# Tuning a minibinder against a PemK/MazF toxin

The target is a bacterial toxin of the PemK/MazF family, part of a type II toxin-antitoxin system, and the starting design is a helical minibinder of 74 residues. All the structures and binding effects described here are computed predictions, with no laboratory measurement behind them.

Target sequence: MWDVVLIGFPITDLQAPKKRPAVILSSETYNENRPDVILMAITSKIRQPLEVGEAAVADWEQAGLIKPSVFKPLIATIEQNQIVRRIGAISPKDCNTLKNILHVVLDT

Starting design: GEEDEPVSQFEIELFFDAAEELFSPEQVREFRRLAREEPRKFRLFMRRVLRQVEQNGTISRKEVLEEFYRVKNQ

A model of the two together, with the target as the first chain:
């Protein structure tokens, strides 16, 4: 949970597939008992103004990202075998940001 | 049914990221044309590809093309 991962499409013919970062939303219990995870997209393609459900990853470098990035409310269930690797985890500040996004998007 | 299962926009974007590296521009245009013009067929194609990934952990270029033409010719 809260891990930042790189996701790719696992085609055997690729040497170095293009990968996208995402943050894991699903709990440890979910991840340990299912073949999939639930995640939210992260993107460095930032367009102003940010839309509802988008917010900056304040501590993007500590999270393992190589560029300033935003959370994007593109939520998906993805097979765990599409996780290329874990590159970090979001900071406590960014955790609070993400919880606020989920509150707004899911009206919880 | 299989054709009723959703395919997320995130998964579609991942597919095209990989496809642009593996397939000719012409082939990628064929994939995009199907997605635009026959979205139900494209979703079926994607679900079958994703099922192979789920079952086998991976899929080959050849297997992707075989599934594409199988769905397109239905």
């Amino acid at each position: 949970m809260w891990d930042v991962v790189l996701i790719g499409f696992p085609i055997t013919d690729l040497q170095a597939p293009k990968k996208r970062p995402a943050v894991i939303l699903s709990s440890e219990t979910y991840n340990e008992n299912r073949p999939d995870v639930i995640l939210m997209a992260i993107t460095s393609k930032i367009r102003q103004p940010l839309e509802v459900g988008e917010a900056a990853v304040a501590d993007w470098e500590q999270a393992g990202l190589i560029k300033p990035s935003v959370f994007k409310p593109l939520i998906a269930t993805i097979e765990q075998n599409q996780i290329v690797r874990r590159i970090g985890a979001i900071s406590p500040k960014d955790c609070n940001t993400l919880k606020n996004i989920l509150h707004v998007v899911l009206d919880t | 049914g299989e054709e009723d299962e959703p395919v997320s926009q995130f998964e579609i974007e991942l597919f095209f990221d990989a496809a642009e590296e593996l397939f000719s521009p012409e082939q990628v245009r064929e994939f995009r044309r199907l997605a635009r013009e026959e979205p139900r067929k494209f979703r079926l194609f994607m679900r079958r590809v994703l099922r192979q990934v789920e079952q086998n952990g991976t899929i080959s270029r050849k297997e992707v093309l075989e599934e594409f033409y199988r769905v397109k010719n239905q």

The binder's first helix lies along the toxin. Its Phe10 sits in a hydrophobic patch that includes target Ile7, Leu74, Ala76 and Ile78, while its Glu13 and Asp17 form salt bridges with target Arg20. Binder Leu14, Phe15, Val49 and Leu50, from helices 1 and 3, gather around Phe9 in a target loop. Farther along that loop, target Pro10 and Thr12 make backbone hydrogen bonds with binder Ile59. This design is our first baseline, and every mutation is made in the binder.

## 1. E13Y

With E13Y in helix 1, the mutant scores below the baseline. Glu13 forms a salt bridge with target Arg20, whereas the tyrosine version cannot be placed on the target with confidence. A bulky, neutral ring is probably a poor substitute for a negative charge beside arginine. Glu13 stays.

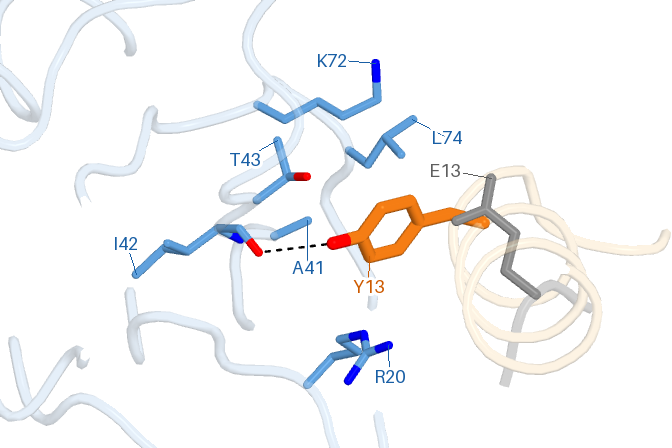
E13Y, with the old side chain in gray, the new one in orange and target residues, including Arg20, Lys72 and Leu74, in blue. Here and below, any dashes link polar atoms that lie close in one sampled model; only those that persist from model to model count as bonds in the text.

## 2. F10L

F10L, also in helix 1, ranks far higher and becomes the baseline. Leucine keeps the phenylalanine's contacts with target Ile7, Leu74 and Ala76, though here it lacks those with Leu39, Ala41 and Ile78. Elsewhere, binder Glu11 gains a hydrogen bond to target Gln82, and binder Met46 and Ile59 reach target Phe9 and Ile11, respectively. The smaller hydrophobic side chain may let the whole binder settle more comfortably.

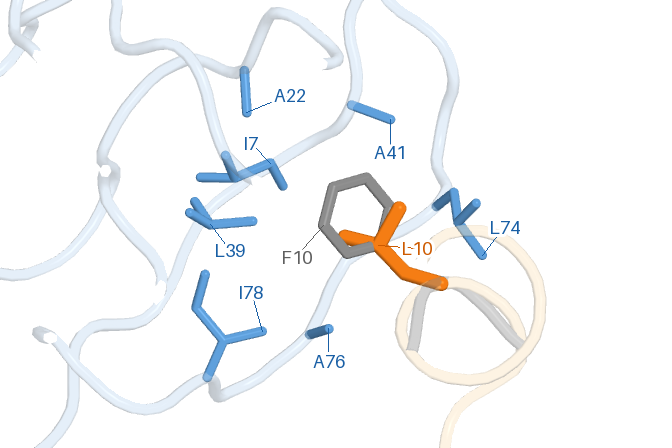
F10L among target Ile7, Leu39, Ala41, Leu74, Ala76 and Ile78.

## 3. E21Q

Farther along helix 1, E21Q scores about level with the baseline. Glu21 lies against target Pro17 and Lys18 and hydrogen bonds to the Lys18 backbone. Glutamine, whose amide can both donate and accept, keeps that bond, adds one to the backbone of target Ala16, and touches target Leu14 and Pro17. The extra bond brings no evident gain, so the mutation is set aside.

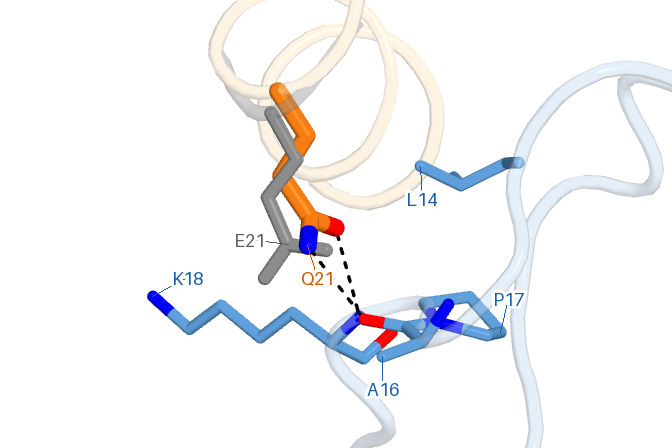
E21Q beside target Leu14, Ala16, Pro17 and Lys18.

## 4. V49L

The helix 3 mutation V49L scores above the baseline and is carried forward. Both valine and leucine rest against target Phe9, and the longer side chain may fit the ring more snugly. The contacts alone do not explain the gain, since some disappear elsewhere, including the one between binder Met46 and the same ring.

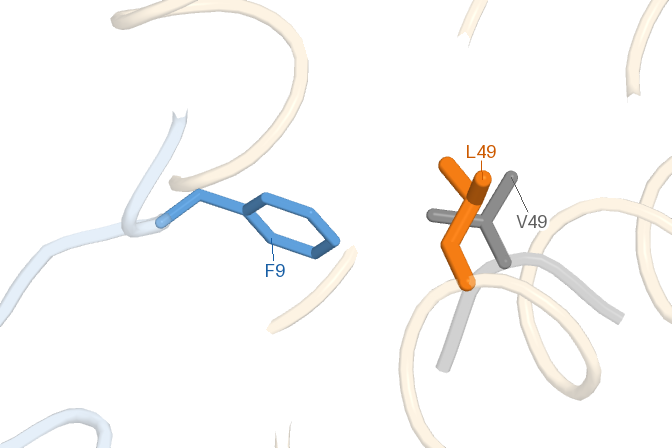
V49L next to target Phe9.

## 5. E11K

Reversing a charge in helix 1 with E11K ranks far lower. Glu11 leans on target Ile78 and hydrogen bonds to target Gln82. Lysine still touches Ile78 but bonds to the backbone of target Thr77 instead. The Gln82 link may be the more valuable one, or a positive charge may be unwelcome here. The baseline keeps Glu11.

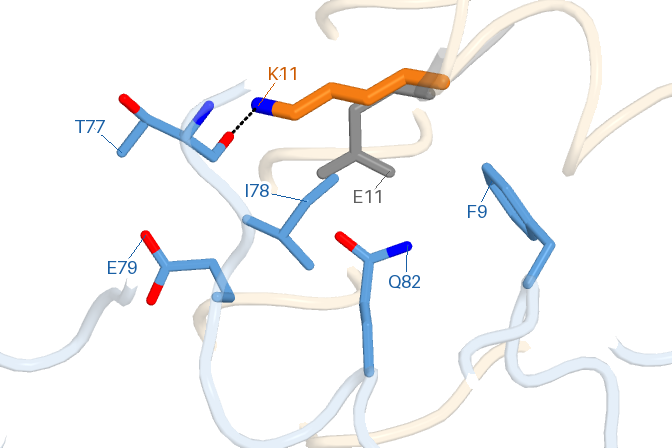
E11K with target Thr77, Ile78, Glu79 and Gln82.

## 6. F15I

The F15I mutant scores far below the baseline and is dropped. Phe15, in helix 1, meets target Phe9, and with isoleucine there is no reliable prediction of how the binder sits. Isoleucine is hydrophobic too, but its short, branched shape probably cannot reproduce the contact between two aromatic rings.

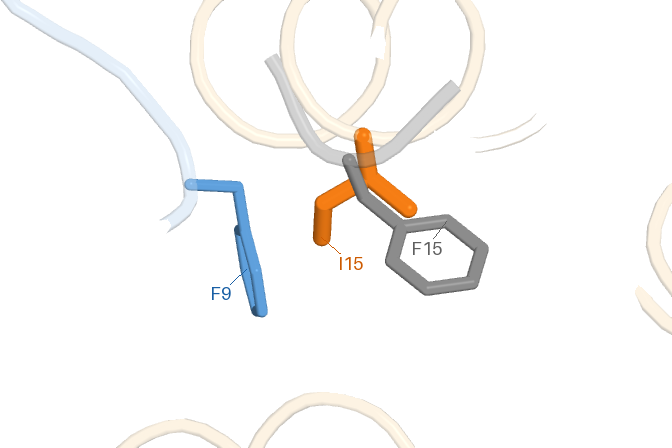
F15I, overlaid on the baseline's pose, near target Phe9.

## 7. A18L

A18L enlarges a helix 1 side chain, and the design ranks far lower. The methyl group of Ala18 tucks against target Ile11 and Pro17, while the leucine mutant has no dependable placement. The likely reason is crowding, as the helix passes close to the target loop here. Alanine is retained.

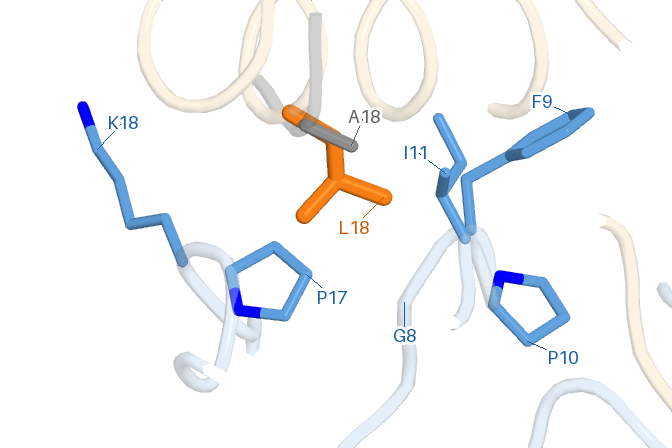
A18L, superimposed on the baseline's pose, with target Phe9, Ile11, Pro17 and Lys18.

## 8. L10K

Back at position 10, L10K scores far below the baseline. Leu10 now nestles among target Ile7, Leu74, Ala76 and Ile78, and with lysine the complex becomes uncertain. Burying a charge among these nonpolar side chains would mean stripping away its water with little in return, which plausibly accounts for the drop. Leu10 remains.

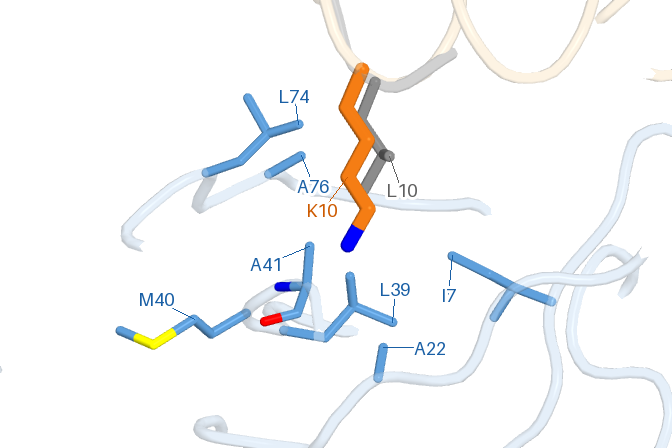
L10K, laid onto the baseline's pose, among target Ile7, Leu39, Leu74 and Ala76.

## 9. A18G and L22D

Made together in helix 1, A18G and L22D rank far lower, and neither is kept. In the baseline, both positions touch target Ile11, and Ala18 also meets target Pro17. The double mutant yields no trustworthy arrangement. Glycine removes a methyl group and tends to loosen helices, while aspartate puts a charge beside a hydrophobic residue. Either or both could be responsible.

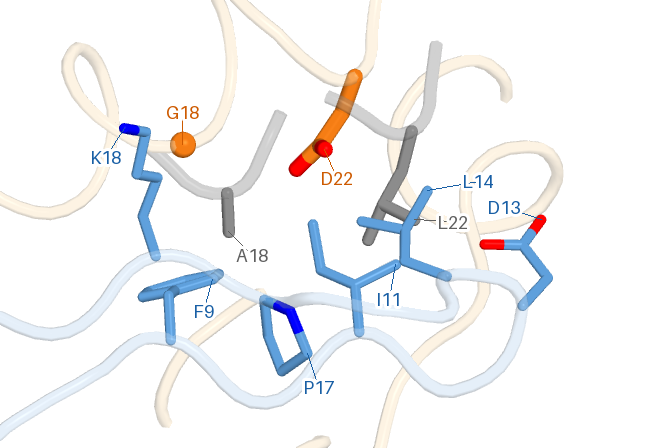
A18G and L22D near target Ile11, Asp13, Leu14 and Pro17.

## 10. E11V and T58E

This mutant pairs E11V in helix 1 with T58E in a loop, and it scores below the baseline. Val11 touches target Phe9, giving up the glutamate's contact with target Ile78 and its bond to Gln82. Glu58 lies against target Pro10 and Thr12 but lacks the threonine's hydrogen bond to the Pro10 backbone.

Gains elsewhere, including a salt bridge from binder Arg61 to target Asp13, apparently do not compensate. The two effects cannot be separated, and both mutations are discarded.

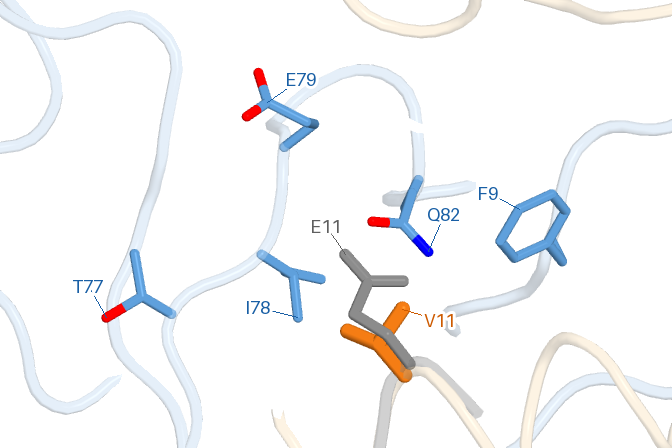
E11V with target Phe9, Ile78 and Gln82.

## 11. L22A

Trimming a helix 1 side chain with L22A ranks higher, giving a new baseline. Alanine still reaches target Ile11, as leucine does. Binder Ala18 picks up a contact with target Phe9, although binder Thr58 loses its bond to the backbone of target Pro10. Less bulk may allow the helix to sit closer to the loop.

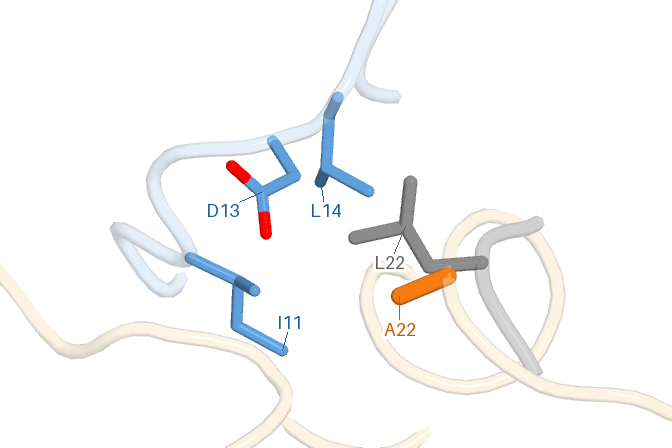
L22A beside target Ile11, Asp13 and Leu14.

## 12. E11Q and E21Q

The combination of E11Q and E21Q scores above the baseline, and both are adopted. Gln11 preserves the contact with target Ile78 and the hydrogen bond to Gln82. Glu21 touches only target Leu14 at this stage, whereas Gln21 also reaches target Pro17 and Lys18 and bonds to the backbones of Ala16 and Lys18.

It is tempting to credit those bonds, but E21Q alone makes them in mutant 3, on an earlier baseline, without benefit. The gain could come from either mutation or from the pair.

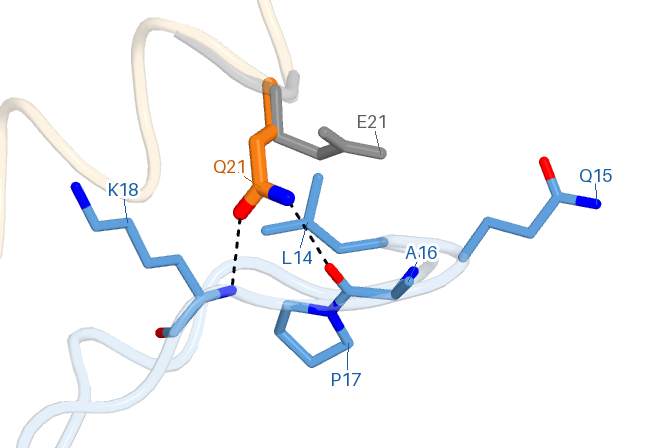
E21Q alongside target Leu14, Gln15, Ala16, Pro17 and Lys18.

## 13. V53S

In helix 3, V53S ranks far lower and is rejected. Val53 presses against target Phe9 and Pro10. Serine loses both contacts, although its backbone still bonds to target Asn81. Binder Ala18 also parts from Phe9, and binder Glu54 loses its own backbone bond to Asn81. A small polar side chain seems unable to cover this hydrophobic spot.

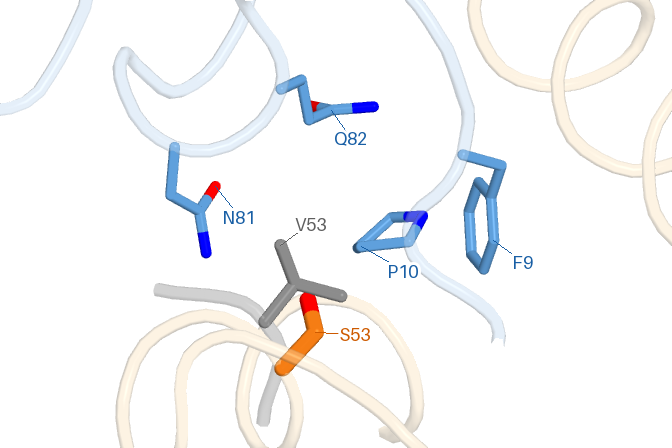
V53S near target Phe9, Pro10, Asn81 and Gln82.

## 14. V53I

At the same position, V53I leaves the ranking essentially unchanged. Isoleucine retains valine's contacts with target Phe9 and Pro10 and the backbone bond to Asn81, while binder Leu14 gains a contact with Phe9. Taken with the serine result, this suggests that hydrophobic character matters here and an extra carbon is merely tolerated. Val53 stays.

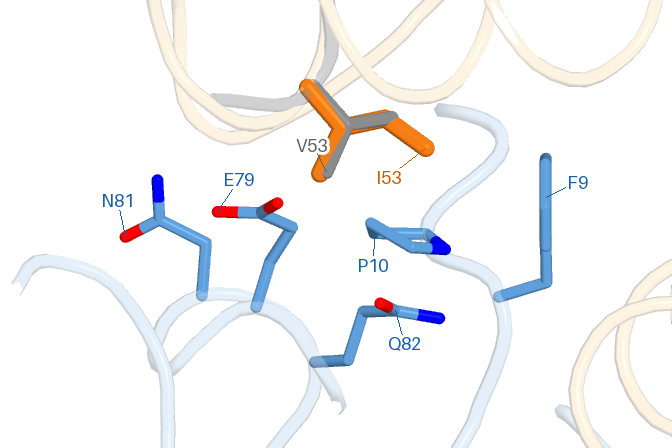
V53I with target Phe9, Pro10, Glu79 and Asn81.

## 15. R61N

The helix 4 mutant R61N scores on a par with the baseline. Arg61 only grazes target Ile11, whereas asparagine sits against target Asp13 and hydrogen bonds to it through both side chain and backbone. Such bonds may do little more than replace those made with water. The mutation is not taken up.

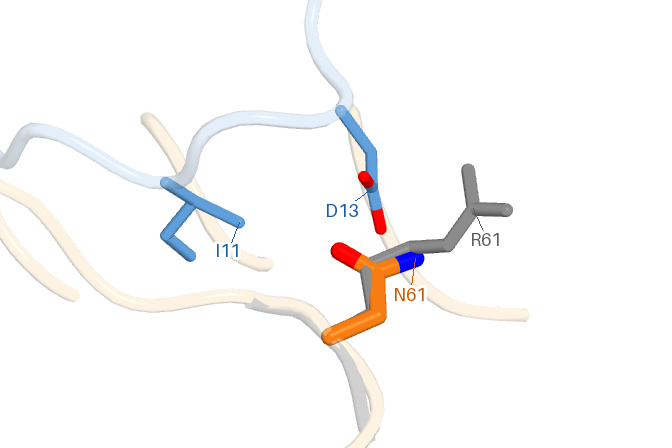
R61N next to target Ile11 and Asp13.

## 16. Q21M

With Q21M in helix 1, the design ranks lower. Methionine keeps the contact with target Leu14 but loses Pro17 and Lys18, and it has no amide to bond with the backbones of target Ala16 and Lys18. Binder Glu54 also loses its backbone bond to target Asn81. Since glutamate and glutamine tie in mutant 3, the position may simply prefer a polar side chain capable of hydrogen bonding. Gln21 is kept.

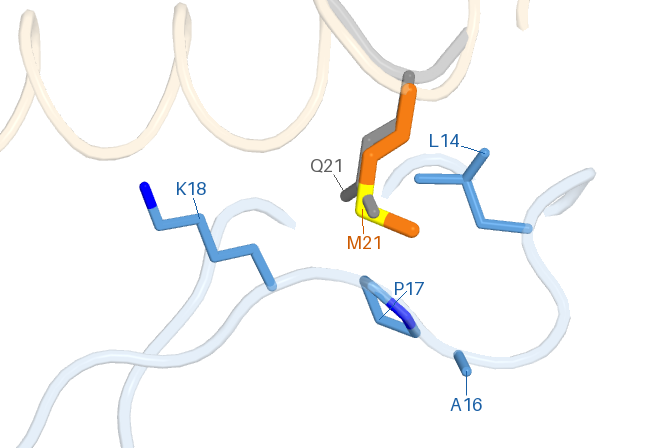
Q21M beside target Leu14, Ala16, Pro17 and Lys18.

## The final design

The best design is mutant 12, which carries F10L, E11Q, E21Q, L22A and V49L. It ranks far higher than the starting design, and its interface is predicted with confidence.

Final sequence: GEEDEPVSQLQIELFFDAAEQAFSPEQVREFRRLAREEPRKFRLFMRRLLRQVEQNGTISRKEVLEEFYRVKNQ

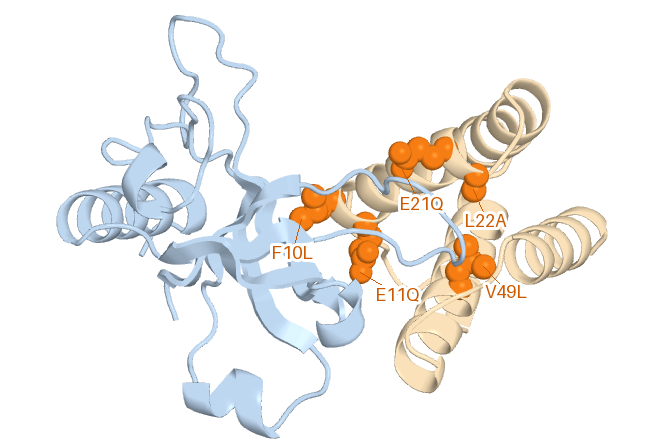
The whole final complex, with the target in pale blue, the binder in pale orange and the side chains that differ from the start as orange spheres.

## What this target wants from a binder

The predictions favor well-fitted hydrophobic side chains at two sites. In the patch formed by target Ile7, Leu74, Ala76 and Ile78, they prefer leucine to phenylalanine at binder position 10. Around target Phe9, they favor phenylalanine at binder position 15, leucine at 49, and valine or isoleucine at 53. Where helix 1 passes target Ile11, alanine is preferred to leucine at both 18 and 22.

Polar contacts complete the modelled interface. Binder Glu13 pairs with target Arg20, Gln11 bonds to target Gln82, and Gln21 reaches the target backbone at Ala16 and Lys18. The salt bridges of binder Asp17 and the backbone pairing of binder Ile59 are also present, though no mutation tests them.

The predictions argue against lysine at binder position 10 or 11, tyrosine at 13, isoleucine at 15, bulk at 18, methionine at 21 and serine at 53. They reward side chains whose size and polarity suit each site, and extra hydrogen bonds alone do not ensure stronger predicted binding.